# An antibody Fv against Rhizobium acylphosphatase

Target, acylphosphatase from Rhizobium: MTQRCERMVIDGALDSAALLPWVERHARKLGLEQTVCQADATRLILELTGPEELIDAMEIGCLLGPIDVWVDAIERSVKHG

Starting antibody, heavy and light variable domains: VH: QVQLQESGPGLVKPSETLSLTCSISGVSVSRLIKSWIRQSPGKGLEWIGYINRRGNAYYNPSLKSRLTISVDTSKNQFSLKITSVTAADTAVYYCASTEHGNGIMNVYWGQGTPVTVSS VL: EIVLTQSPATLSVSPGGRASLSCRASQSVSALFSWYQQKPGQAPRLVIYGTSIRATDISPRFSGSRSGTDFNLTISRMQSGDFAVYFCQQDYGHRITFGQGTKLEIK

The predicted pose of the binder on its target:
């Protein structure tokens, strides 16, 4: 089982109070460890730990997202420490 | 039913400006990520640029200095201008767009419009 | 720039057979990776997005996968409508690139 620690930067119109609870629930459903590093109205930065396939699923989930959230771009990078 | 349709001149003289419009029906242009792509026998599919739902434009770096993509929400259209064209800009030009939300993703393409750059 | 290298350039498959198309990215990319089908005189048609998710009305015979920077499209039980040119596409860092295409032709 290959584990990765990745940083995920999400840009968009992220001004919904439902977004952070949704992110936490979705990561939990996937079995990923998740930490919010930064969250404002246009940018959300997450740290995610788990299998690459599940981090891929998290990325797609965030893109399609909850109602009233508009995601414009997602970037991923491998995190050191 | 969402439809995209390219329009503009099919023949453009070298050094002039290529100007195309994408007309959209069935959805508001403001809900879409709006893209231009071109296709030529020598270079295949080449992304030109897109403008996101917040109005931020991102361009292919190789073309960036000559490109403008703009949106006219009142006409439900978006457009492409490429200045100082050469024979290398001869291609079929497509407008395309992405609509997503609620676990759904839709990608729409126009039928394509050929543009020839020639004297 | 991220370069997508497709192989093979041409693949010949009998009707009813199985096709496997490869696309390798020159560096790490995200799961926002798509496959398009294009027939002569037509715009490209989305087949797979998000690495492995079939677009609307796409047969379960189509599947996509990745291993690191290598992406694959598999088509089982090839039907006459599946013979076309296939392009991979990635979307990372506000940059979109396409592969050069694989022509899938009848044996």
């Amino acid at each position: 089982m290959t584990q990765r620690c990745e940083r995920m930067v999400i840009d968009g119109a992220l001004d919904s109070a439902a977004l952070l609870p949704w992110v936490e629930r979705h990561a939990r459903k996937l079995g990923l460890e998740q930490t919010v590093c930064q969250a404002d109205a246009t940018r959300l930065i997450l740290e995610l730990t788990g299998p690459e396939e599940l981090i891929d699923a998290m990325e797609i989930g965030c893109l399609l997202g909850p109602i009233d959230v508009w995601v414009d771009a997602i970037e991923r990078s491998v995190k050191h420490g | 039913q969402v439809q995209l349709q390219e329009s503009g001149p099919g023949l453009v003289k070298p050094s002039e400006t290529l100007s195309l419009t994408c007309s959209i029906s069935g959805v508001s242009v403001s809900r879409l990520i709006k893209s231009w792509i071109r296709q030529s026998p020598g270079k295949g599919l080449e992304w030109i640029g897109y403008i996101n739902r917040r109005g931020n434009a991102y361009y292919n770096p190789s073309l960036k200095s000559r490109l403008t993509i703009s949106v006219d929400t009142s006409k439900n259209q978006f457009s492409l201008k490429i200045t100082s064209v050469t024979a290398a800009d001869t291609a079929v030009y497509y407008c395309a767009s992405t609509e997503h939300g609620n676990g759904i993703m839709n990608v729409y393409w126009g039928q394509g419009t050929p543009v020839t750059v020639s004297s | 720039e991220i370069v997508l290298t497709q192989s093979p350039a041409t693949l010949s498959v009998s009707p009813g057979g199985r096709a496997s198309l490869s696309c390798r990215a020159s560096q790490s990319v995200s799961a926002l990776f798509s496959w398009y089908q294009q027939k002569p005189g037509q715009a490209p048609r989305l087949v797979i997005y998000g690495t492995s998710i079939r677009a609307t009305d796409i047969s379960p015979r189509f599947s996509g996968s990745r291993s690191g920077t290598d992406f694959n499209l598999t088509i089982s039980r090839m039907q006459s409508g599946d013979f076309a040119v296939y392009f991979c596409q990635q979307d990372y860092g506000h940059r979109i690139t396409f592969g050069q295409g694989t022509k899938l032709e009848i044996k």

The site has a helical side, where the acidic Glu52, Asp56 and Glu59 adjoin the hydrophobic Ile60, Leu63 and Leu64, and a strand side comprising Asp11, Ala13 and Trp70 through Arg76. Antibody residues carry the prefix H: or L: and are numbered sequentially along each chain; target residues have no prefix.

Structures and binding changes alike come from computational prediction, not from the laboratory. Each step is compared with the parent sequence, the best design up to that point.

## The light-chain loops and the helix

If H:Gly103→Asp, L:Ser30→Arg and L:Ile53→Thr are introduced, the predicted verdict for binding is severe impairment. In the parent, L:Ser30 hydrogen-bonds to Glu59, L:Ile53 rests against Ile60, and H:Gly103 grazes Leu64 and Gly65. The variant yields no reliable complex. Added polarity near the hydrophobic residues may be costly, but the three effects cannot be separated.

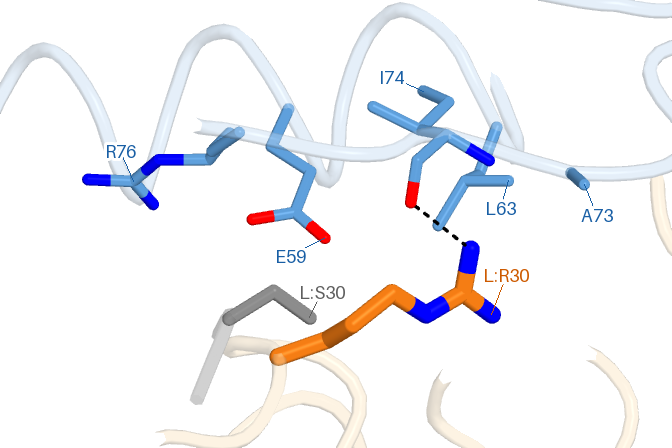
L:Ser30→Arg near Glu59 and Arg76, with the old side chain gray, the new one orange and target residues blue. The close-ups each come from a single predicted structure, whose polar contacts are dashed; only those that persist from model to model count as bonds in the text.

Swapped into the parent sequence, H:Arg31→Gln and L:Gly50→Glu are predicted to impair binding. The heavy-chain position gives up a faint contact with Trp70. The antibody also docks differently: L:Glu50 forms a salt bridge with Arg7 and a hydrogen bond with Ser77, whereas the glycine lay beside Ile60. A carboxylate probably suits the original, acidic helix poorly.

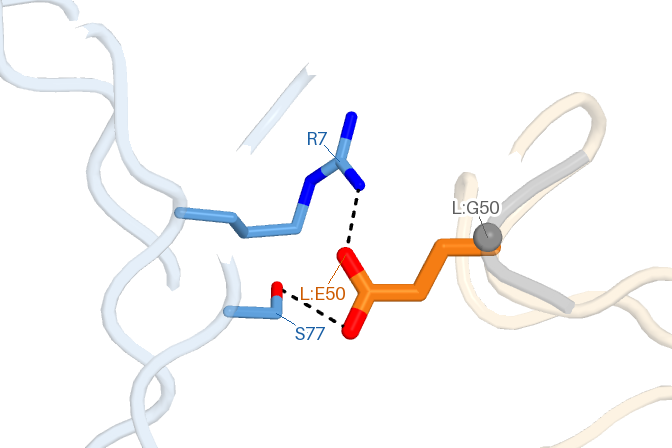
L:Gly50→Glu with Arg7 and Ser77, the old binder overlaid on the new pose.

The mutant combining H:Arg31→Val, L:Leu32→Phe and L:Gly50→Asn is classed as strongly affinity-reducing in the prediction. L:Leu32 originally lies against Glu59, while the other two residues only brush Trp70 and Ile60. No dependable pose emerges. Both light-chain replacements add bulk facing the helix, so crowding is one possible cause.

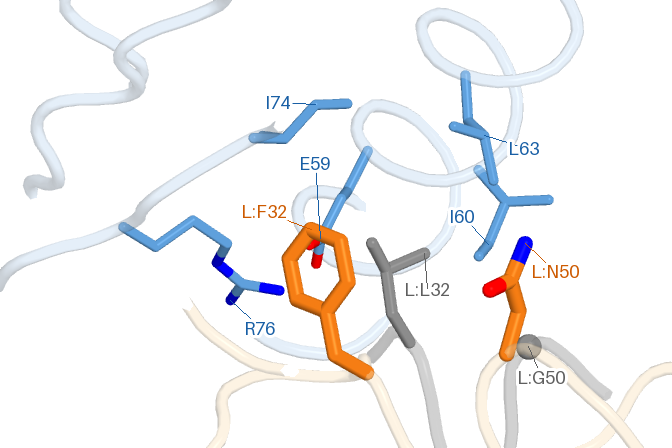
L:Leu32→Phe and L:Gly50→Asn near Glu59, Ile60 and Leu63, overlaid on the parent pose.

With L:Leu32→Tyr, L:Tyr92→Met and L:Gly93→His, the computed verdict is impairment. L:Tyr32 hydrogen-bonds to Glu59 and extends its packing to Ile60 and Leu63, and H:Asn102 gains a backbone bond to Gly65. However, L:Ala31 loses its backbone bond to Glu59, and neither L:Met92 nor L:His93 holds the target. Methionine cannot reproduce the tyrosine's ring packing on Glu75 and Arg76, and the bond to the Arg76 backbone goes too. These losses apparently outweigh the gains.

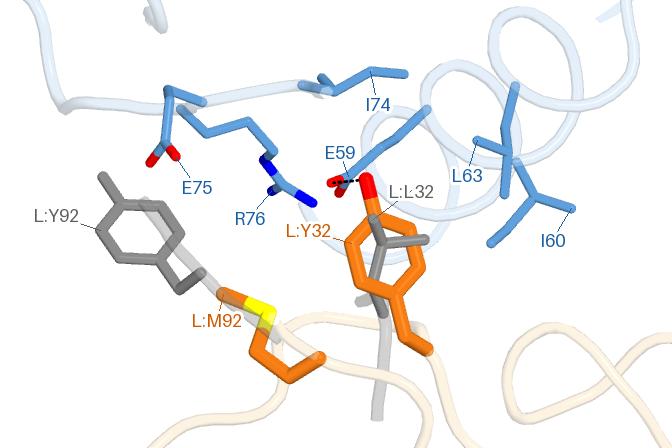
L:Leu32→Tyr and L:Tyr92→Met with Glu59, Leu63, Glu75 and Arg76.

Placed in the parent sequence, H:Asn102→Thr, L:Ala31→Glu and L:Gly50→Arg sharply weaken modelled binding. H:Asn102 had contacted Ile67 and shared a backbone hydrogen bond with Leu64, and L:Ala31 had nestled against Asp56 and Ile60. The new complex is too uncertain to read. Glutamate beside Asp56 and Glu59 invites repulsion, and arginine demands far more room by Ile60 than glycine does.

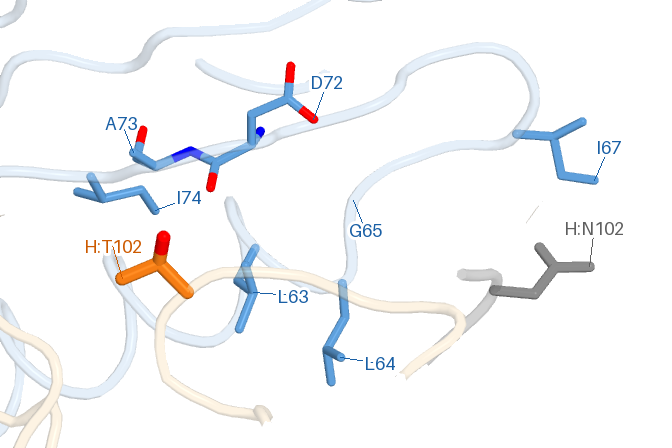
H:Asn102→Thr near Leu64 and Ile67, overlaid on the parent pose.

## The loops facing the strands

The set H:Arg54→Gly, L:Ser30→Asn and L:Tyr92→Asp is predicted to be strongly affinity-reducing. It removes the arginine that touches Gly12 and pairs with Asp72, alters the hydrogen-bond partner of Glu59, and puts a negative charge where an aromatic ring met Glu75. Any of these could contribute, and no credible pose is available to distinguish them.

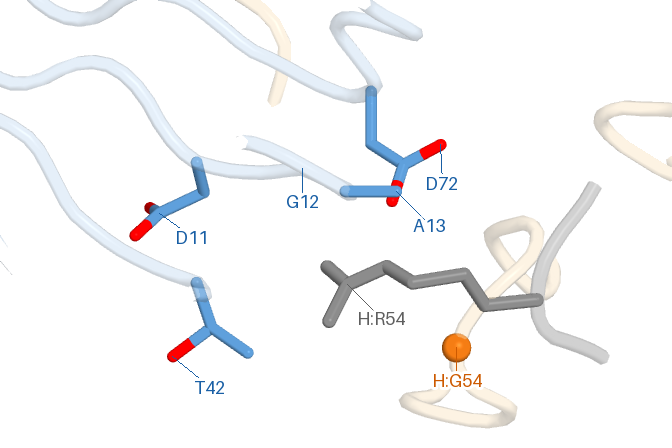
H:Arg54→Gly near Gly12, Ala13 and Asp72.

If H:Arg53→Lys and H:Gly101→Thr are introduced, the expected verdict is impairment. Lysine still lies on Trp70 but lacks arginine's salt bridge with Asp72 and hydrogen bond to the Val71 backbone. In this parent, a single amine seems unable to replace the branched guanidinium group. H:Thr101 loses glycine's faint touch on Leu64, and packing on Ile67 and Ile60 slips elsewhere.

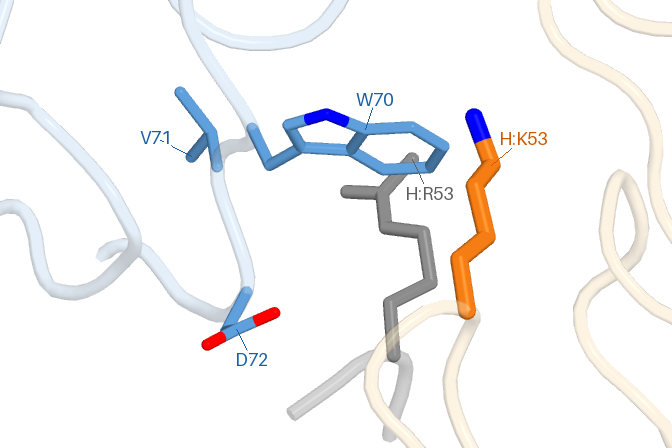
H:Arg53→Lys with Trp70, Val71 and Asp72.

Swapped into the parent sequence, L:Ser30→Lys and L:Gly93→Phe lower predicted binding. The lysine leaves serine's partner, Glu59, for a salt bridge with Glu75 and a bond to the Ile74 backbone, while the phenylalanine covers Ala73 and Glu75. Meanwhile H:Arg54 loses Gly12 and Asp72, and L:Ala31 loses its bond to Glu59. The local gains appear to come at the expense of the wider fit.

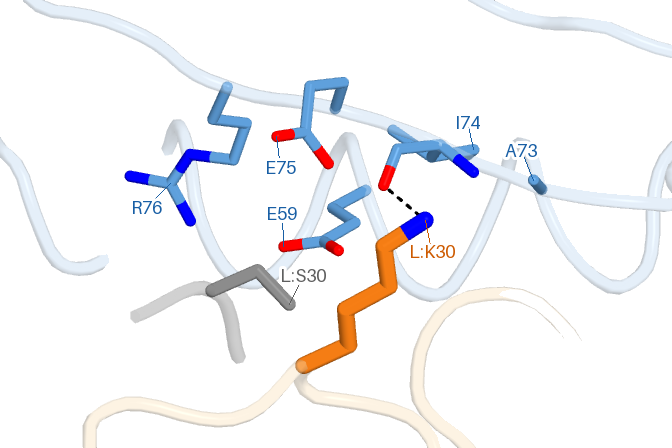
L:Ser30→Lys with Glu59, Ile74 and Glu75.

## The surface around Glu59 and Leu63

The double mutant L:Ala31→Ser and L:Leu32→Ala is classed as strongly affinity-reducing by the model, which finds no convincing pose. Serine adds a hydroxyl where a methyl group met Asp56 and Ile60, and alanine removes most of the side chain that covered Glu59. Close nonpolar packing on this helix may therefore matter, despite its charge.

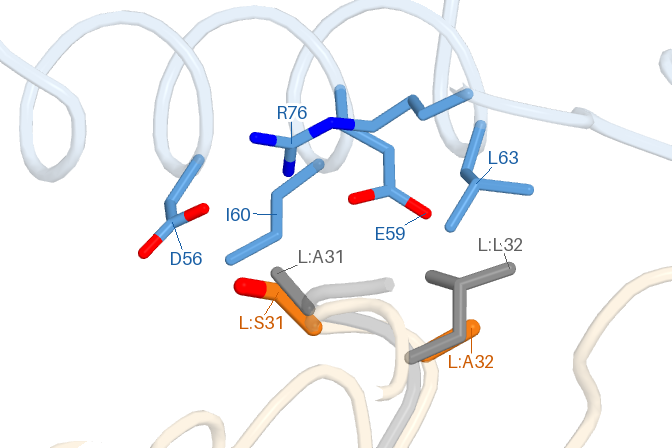
L:Ala31→Ser and L:Leu32→Ala near Asp56, Glu59 and Ile60.

With H:Gly101→Arg and L:Leu32→Ile, the predicted verdict is a large improvement, and this variant becomes the parent sequence. The branched isoleucine packs against Leu63 instead of Glu59, a better hydrophobic match. H:Arg101 finds no stable partner where glycine grazed Leu64, and H:Asn102 lets go of Ile67. The arginine might complement the site's negative charge from a distance, but the contacts do not fully explain so large a gain, and neither replacement is tested alone.

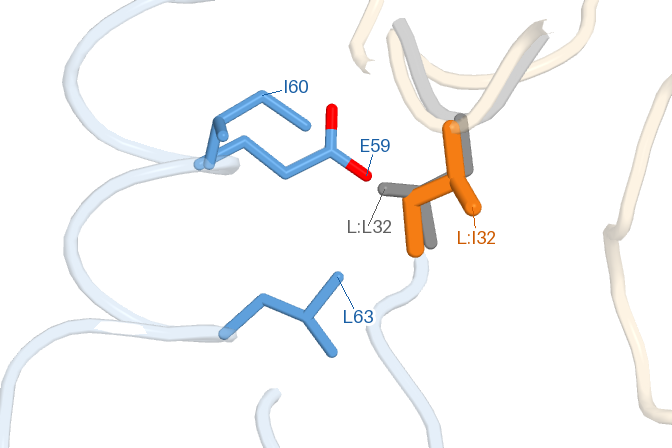
L:Leu32→Ile with Glu59, Ile60 and Leu63.

Added to this new parent, H:His100→Arg, L:Ser30→Gly and L:Asp91→His boost predicted binding, and all three are carried forward. H:Arg100 keeps histidine's packing on Leu63 and Leu64, reaches Trp70, and hydrogen-bonds to the Val71 backbone as H:Arg53 releases it. L:Gly30 surrenders serine's bond to Glu59, and L:His91 just reaches Asp72, which the aspartate did not.

Elsewhere, L:Ile32 packs on Ile74, L:Gly93 bonds to it backbone to backbone, and H:Asn52 packs on Asp72, while H:Met105 leaves Leu64 and L:Ile53 leaves Ile60. The grip seems to shift toward the strand side.

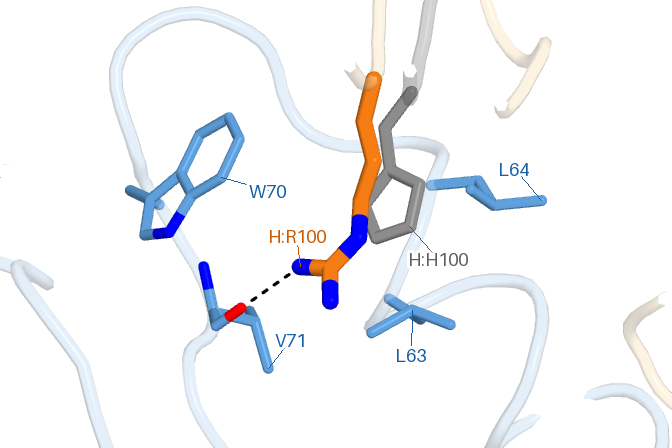
H:His100→Arg with Leu63, Leu64, Trp70 and Val71.

The mutant carrying L:Gly30→Asn, L:Ala31→His and L:Tyr49→Asn is computed to be strongly affinity-reducing. No trustworthy complex results. The first two replacements enlarge small residues close to Glu59, Asp56 and Ile60, and the third strips a framework aromatic ring from Leu64. Crowding and lost hydrophobic cover are both plausible.

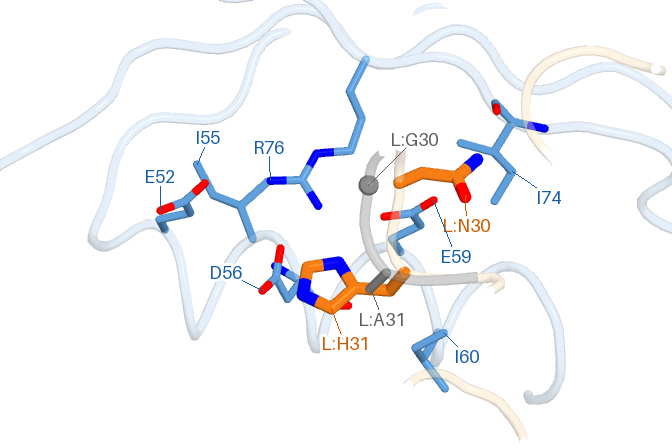
L:Ala31→His and L:Gly30→Asn near Asp56, Glu59 and Ile60, overlaid on the parent pose.

## CDR-H3 beside Trp70 and Val71

If H:Thr98→Asn, H:Arg100→Leu and L:Gly30→His are introduced, the modelled verdict is severe impairment. Leucine retains only Leu64, losing Leu63, Trp70 and the Val71 backbone bond, which its side chain has no donor to make. H:Asn98 drops a marginal contact with Trp70, and L:His30 skims Glu59 and Arg76 much as glycine does. The clearest losses are thus at H:100.

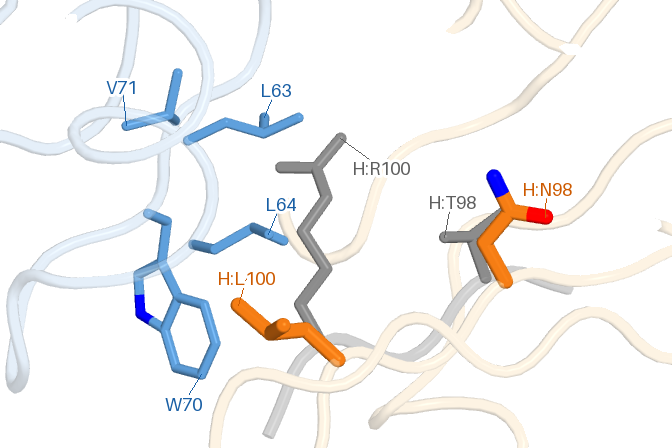
H:Arg100→Leu and H:Thr98→Asn with Leu63, Leu64, Trp70 and Val71.

Swapped into the parent sequence, H:Arg100→Phe and L:Gly50→Val greatly reduce predicted binding. Phenylalanine covers both leucines but misses Trp70 and cannot bond to Val71. L:Val50 meets Leu63, where glycine grazed Ile60. Packing is gained elsewhere, but the hydrogen bonds from H:Asn52 to Asp72 and from H:Arg54 to Gly12 disappear. Nonpolar contact appears a poor substitute for these polar links.

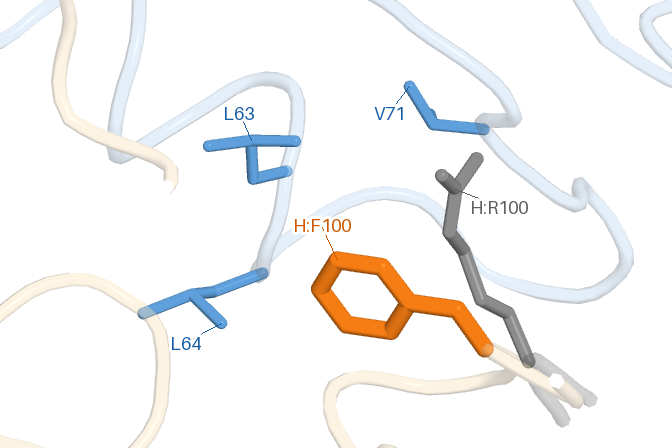
H:Arg100→Phe with Leu63, Leu64 and Val71, the old binder overlaid on the new pose.

## The strands around Ala13 and Asp72

The pair H:Arg53→Val and H:Arg54→Thr is classed as roughly affinity-neutral in the prediction, and the parent sequence is retained. Valine packs on Trp70 as the arginine does. Threonine also turns to Trp70, giving up Ala13 and the bond to the Gly12 backbone. Neither arginine pairs with Asp72 in this parent, and H:Arg100 now holds Val71, which may explain the tolerance.

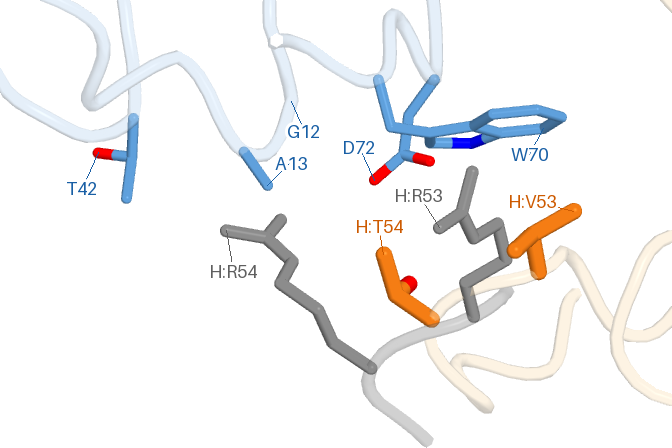
H:Arg53→Val and H:Arg54→Thr with Gly12, Ala13 and Trp70.

With H:Arg54→Leu, H:Arg100→Trp and L:Ile32→Phe, the expected verdict is severe impairment, with no well-defined pose. Both arginines had hydrogen-bonded to target backbone, and L:Ile32 had fitted among Glu59, Leu63 and Ile74. Since H:Arg54 has just proved replaceable, the two bulky rings are the likelier cause.

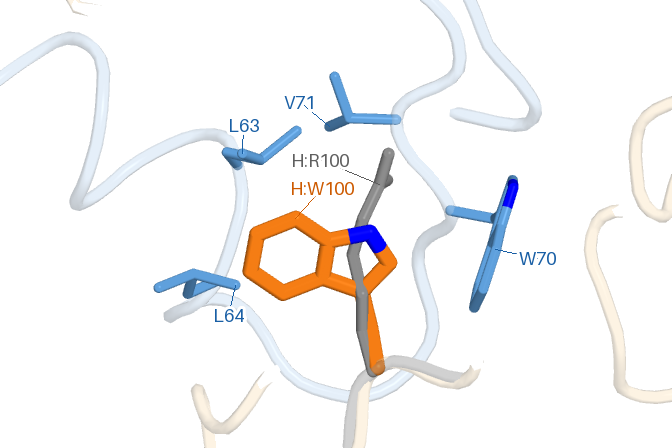
H:Arg100→Trp near Leu63, Leu64, Trp70 and Val71, overlaid on the parent pose.

Placed in the parent sequence, H:Tyr58→Gln, H:Glu99→Asp and L:His94→Tyr enhance predicted binding and are kept. Histidine packed only on Ala73; the longer tyrosine also lies against Asp11 and Asp72 and hydrogen-bonds to Asp11. H:Arg54 loses its bond to Gly12. Neither heavy-chain position has a lasting target contact before or after, so the tyrosine offers the most visible explanation, although indirect effects remain possible.

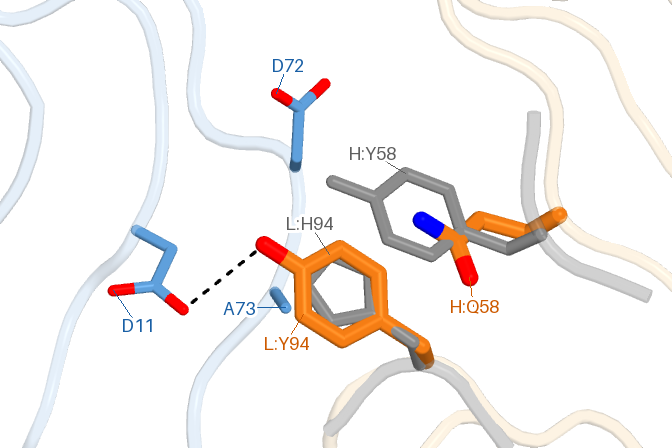
L:His94→Tyr and H:Tyr58→Gln with Asp11, Asp72 and Ala73.

## The whole interface

This last variant is the best overall, with a confidently modelled interface and far better predicted binding than the starting antibody. It carries H:Tyr58→Gln, H:Glu99→Asp, H:His100→Arg, H:Gly101→Arg, L:Ser30→Gly, L:Leu32→Ile, L:Asp91→His and L:His94→Tyr.

Final sequence: VH: QVQLQESGPGLVKPSETLSLTCSISGVSVSRLIKSWIRQSPGKGLEWIGYINRRGNAQYNPSLKSRLTISVDTSKNQFSLKITSVTAADTAVYYCASTDRRNGIMNVYWGQGTPVTVSS VL: EIVLTQSPATLSVSPGGRASLSCRASQSVGAIFSWYQQKPGQAPRLVIYGTSIRATDISPRFSGSRSGTDFNLTISRMQSGDFAVYFCQQHYGYRITFGQGTKLEIK

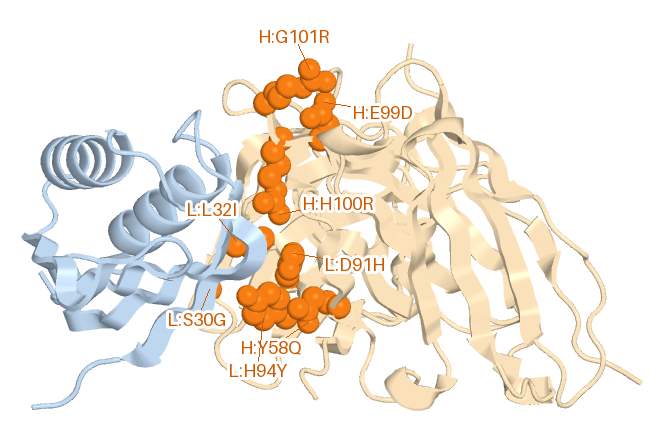
The final complex, with the target pale blue, the binder pale orange and side chains that differ from the start as orange spheres.

On the helical side, the predictions favor small residues at L:30, L:31 and L:50, and a medium aliphatic side chain at L:32, where isoleucine spans Glu59, Leu63 and Ile74. Two framework residues complete this face: L:Tyr49 covers Leu64, and L:Arg66 pairs with Glu52 and Asp56.

On the strand side, they favor hydrogen bonds to exposed backbone. H:Arg100 reaches Val71 while lying across Leu63 and Leu64, L:Gly93 bonds to Ile74, and L:Tyr92 bonds to Arg76 while packing on Glu75. H:Asn52 and L:Tyr94 supply polar partners for Asp72 and Asp11. H:53 and H:54 accept smaller, uncharged residues in the parent that has H:Arg100.

Because every step combines replacements, the warnings are inferences. The predictions argue against aromatic rings or alanine at L:32, enlarging L:30, L:31 or L:50, hydrophobic substitutes for H:Arg100, losing L:Tyr92, and adding carboxylates beside the acidic helix.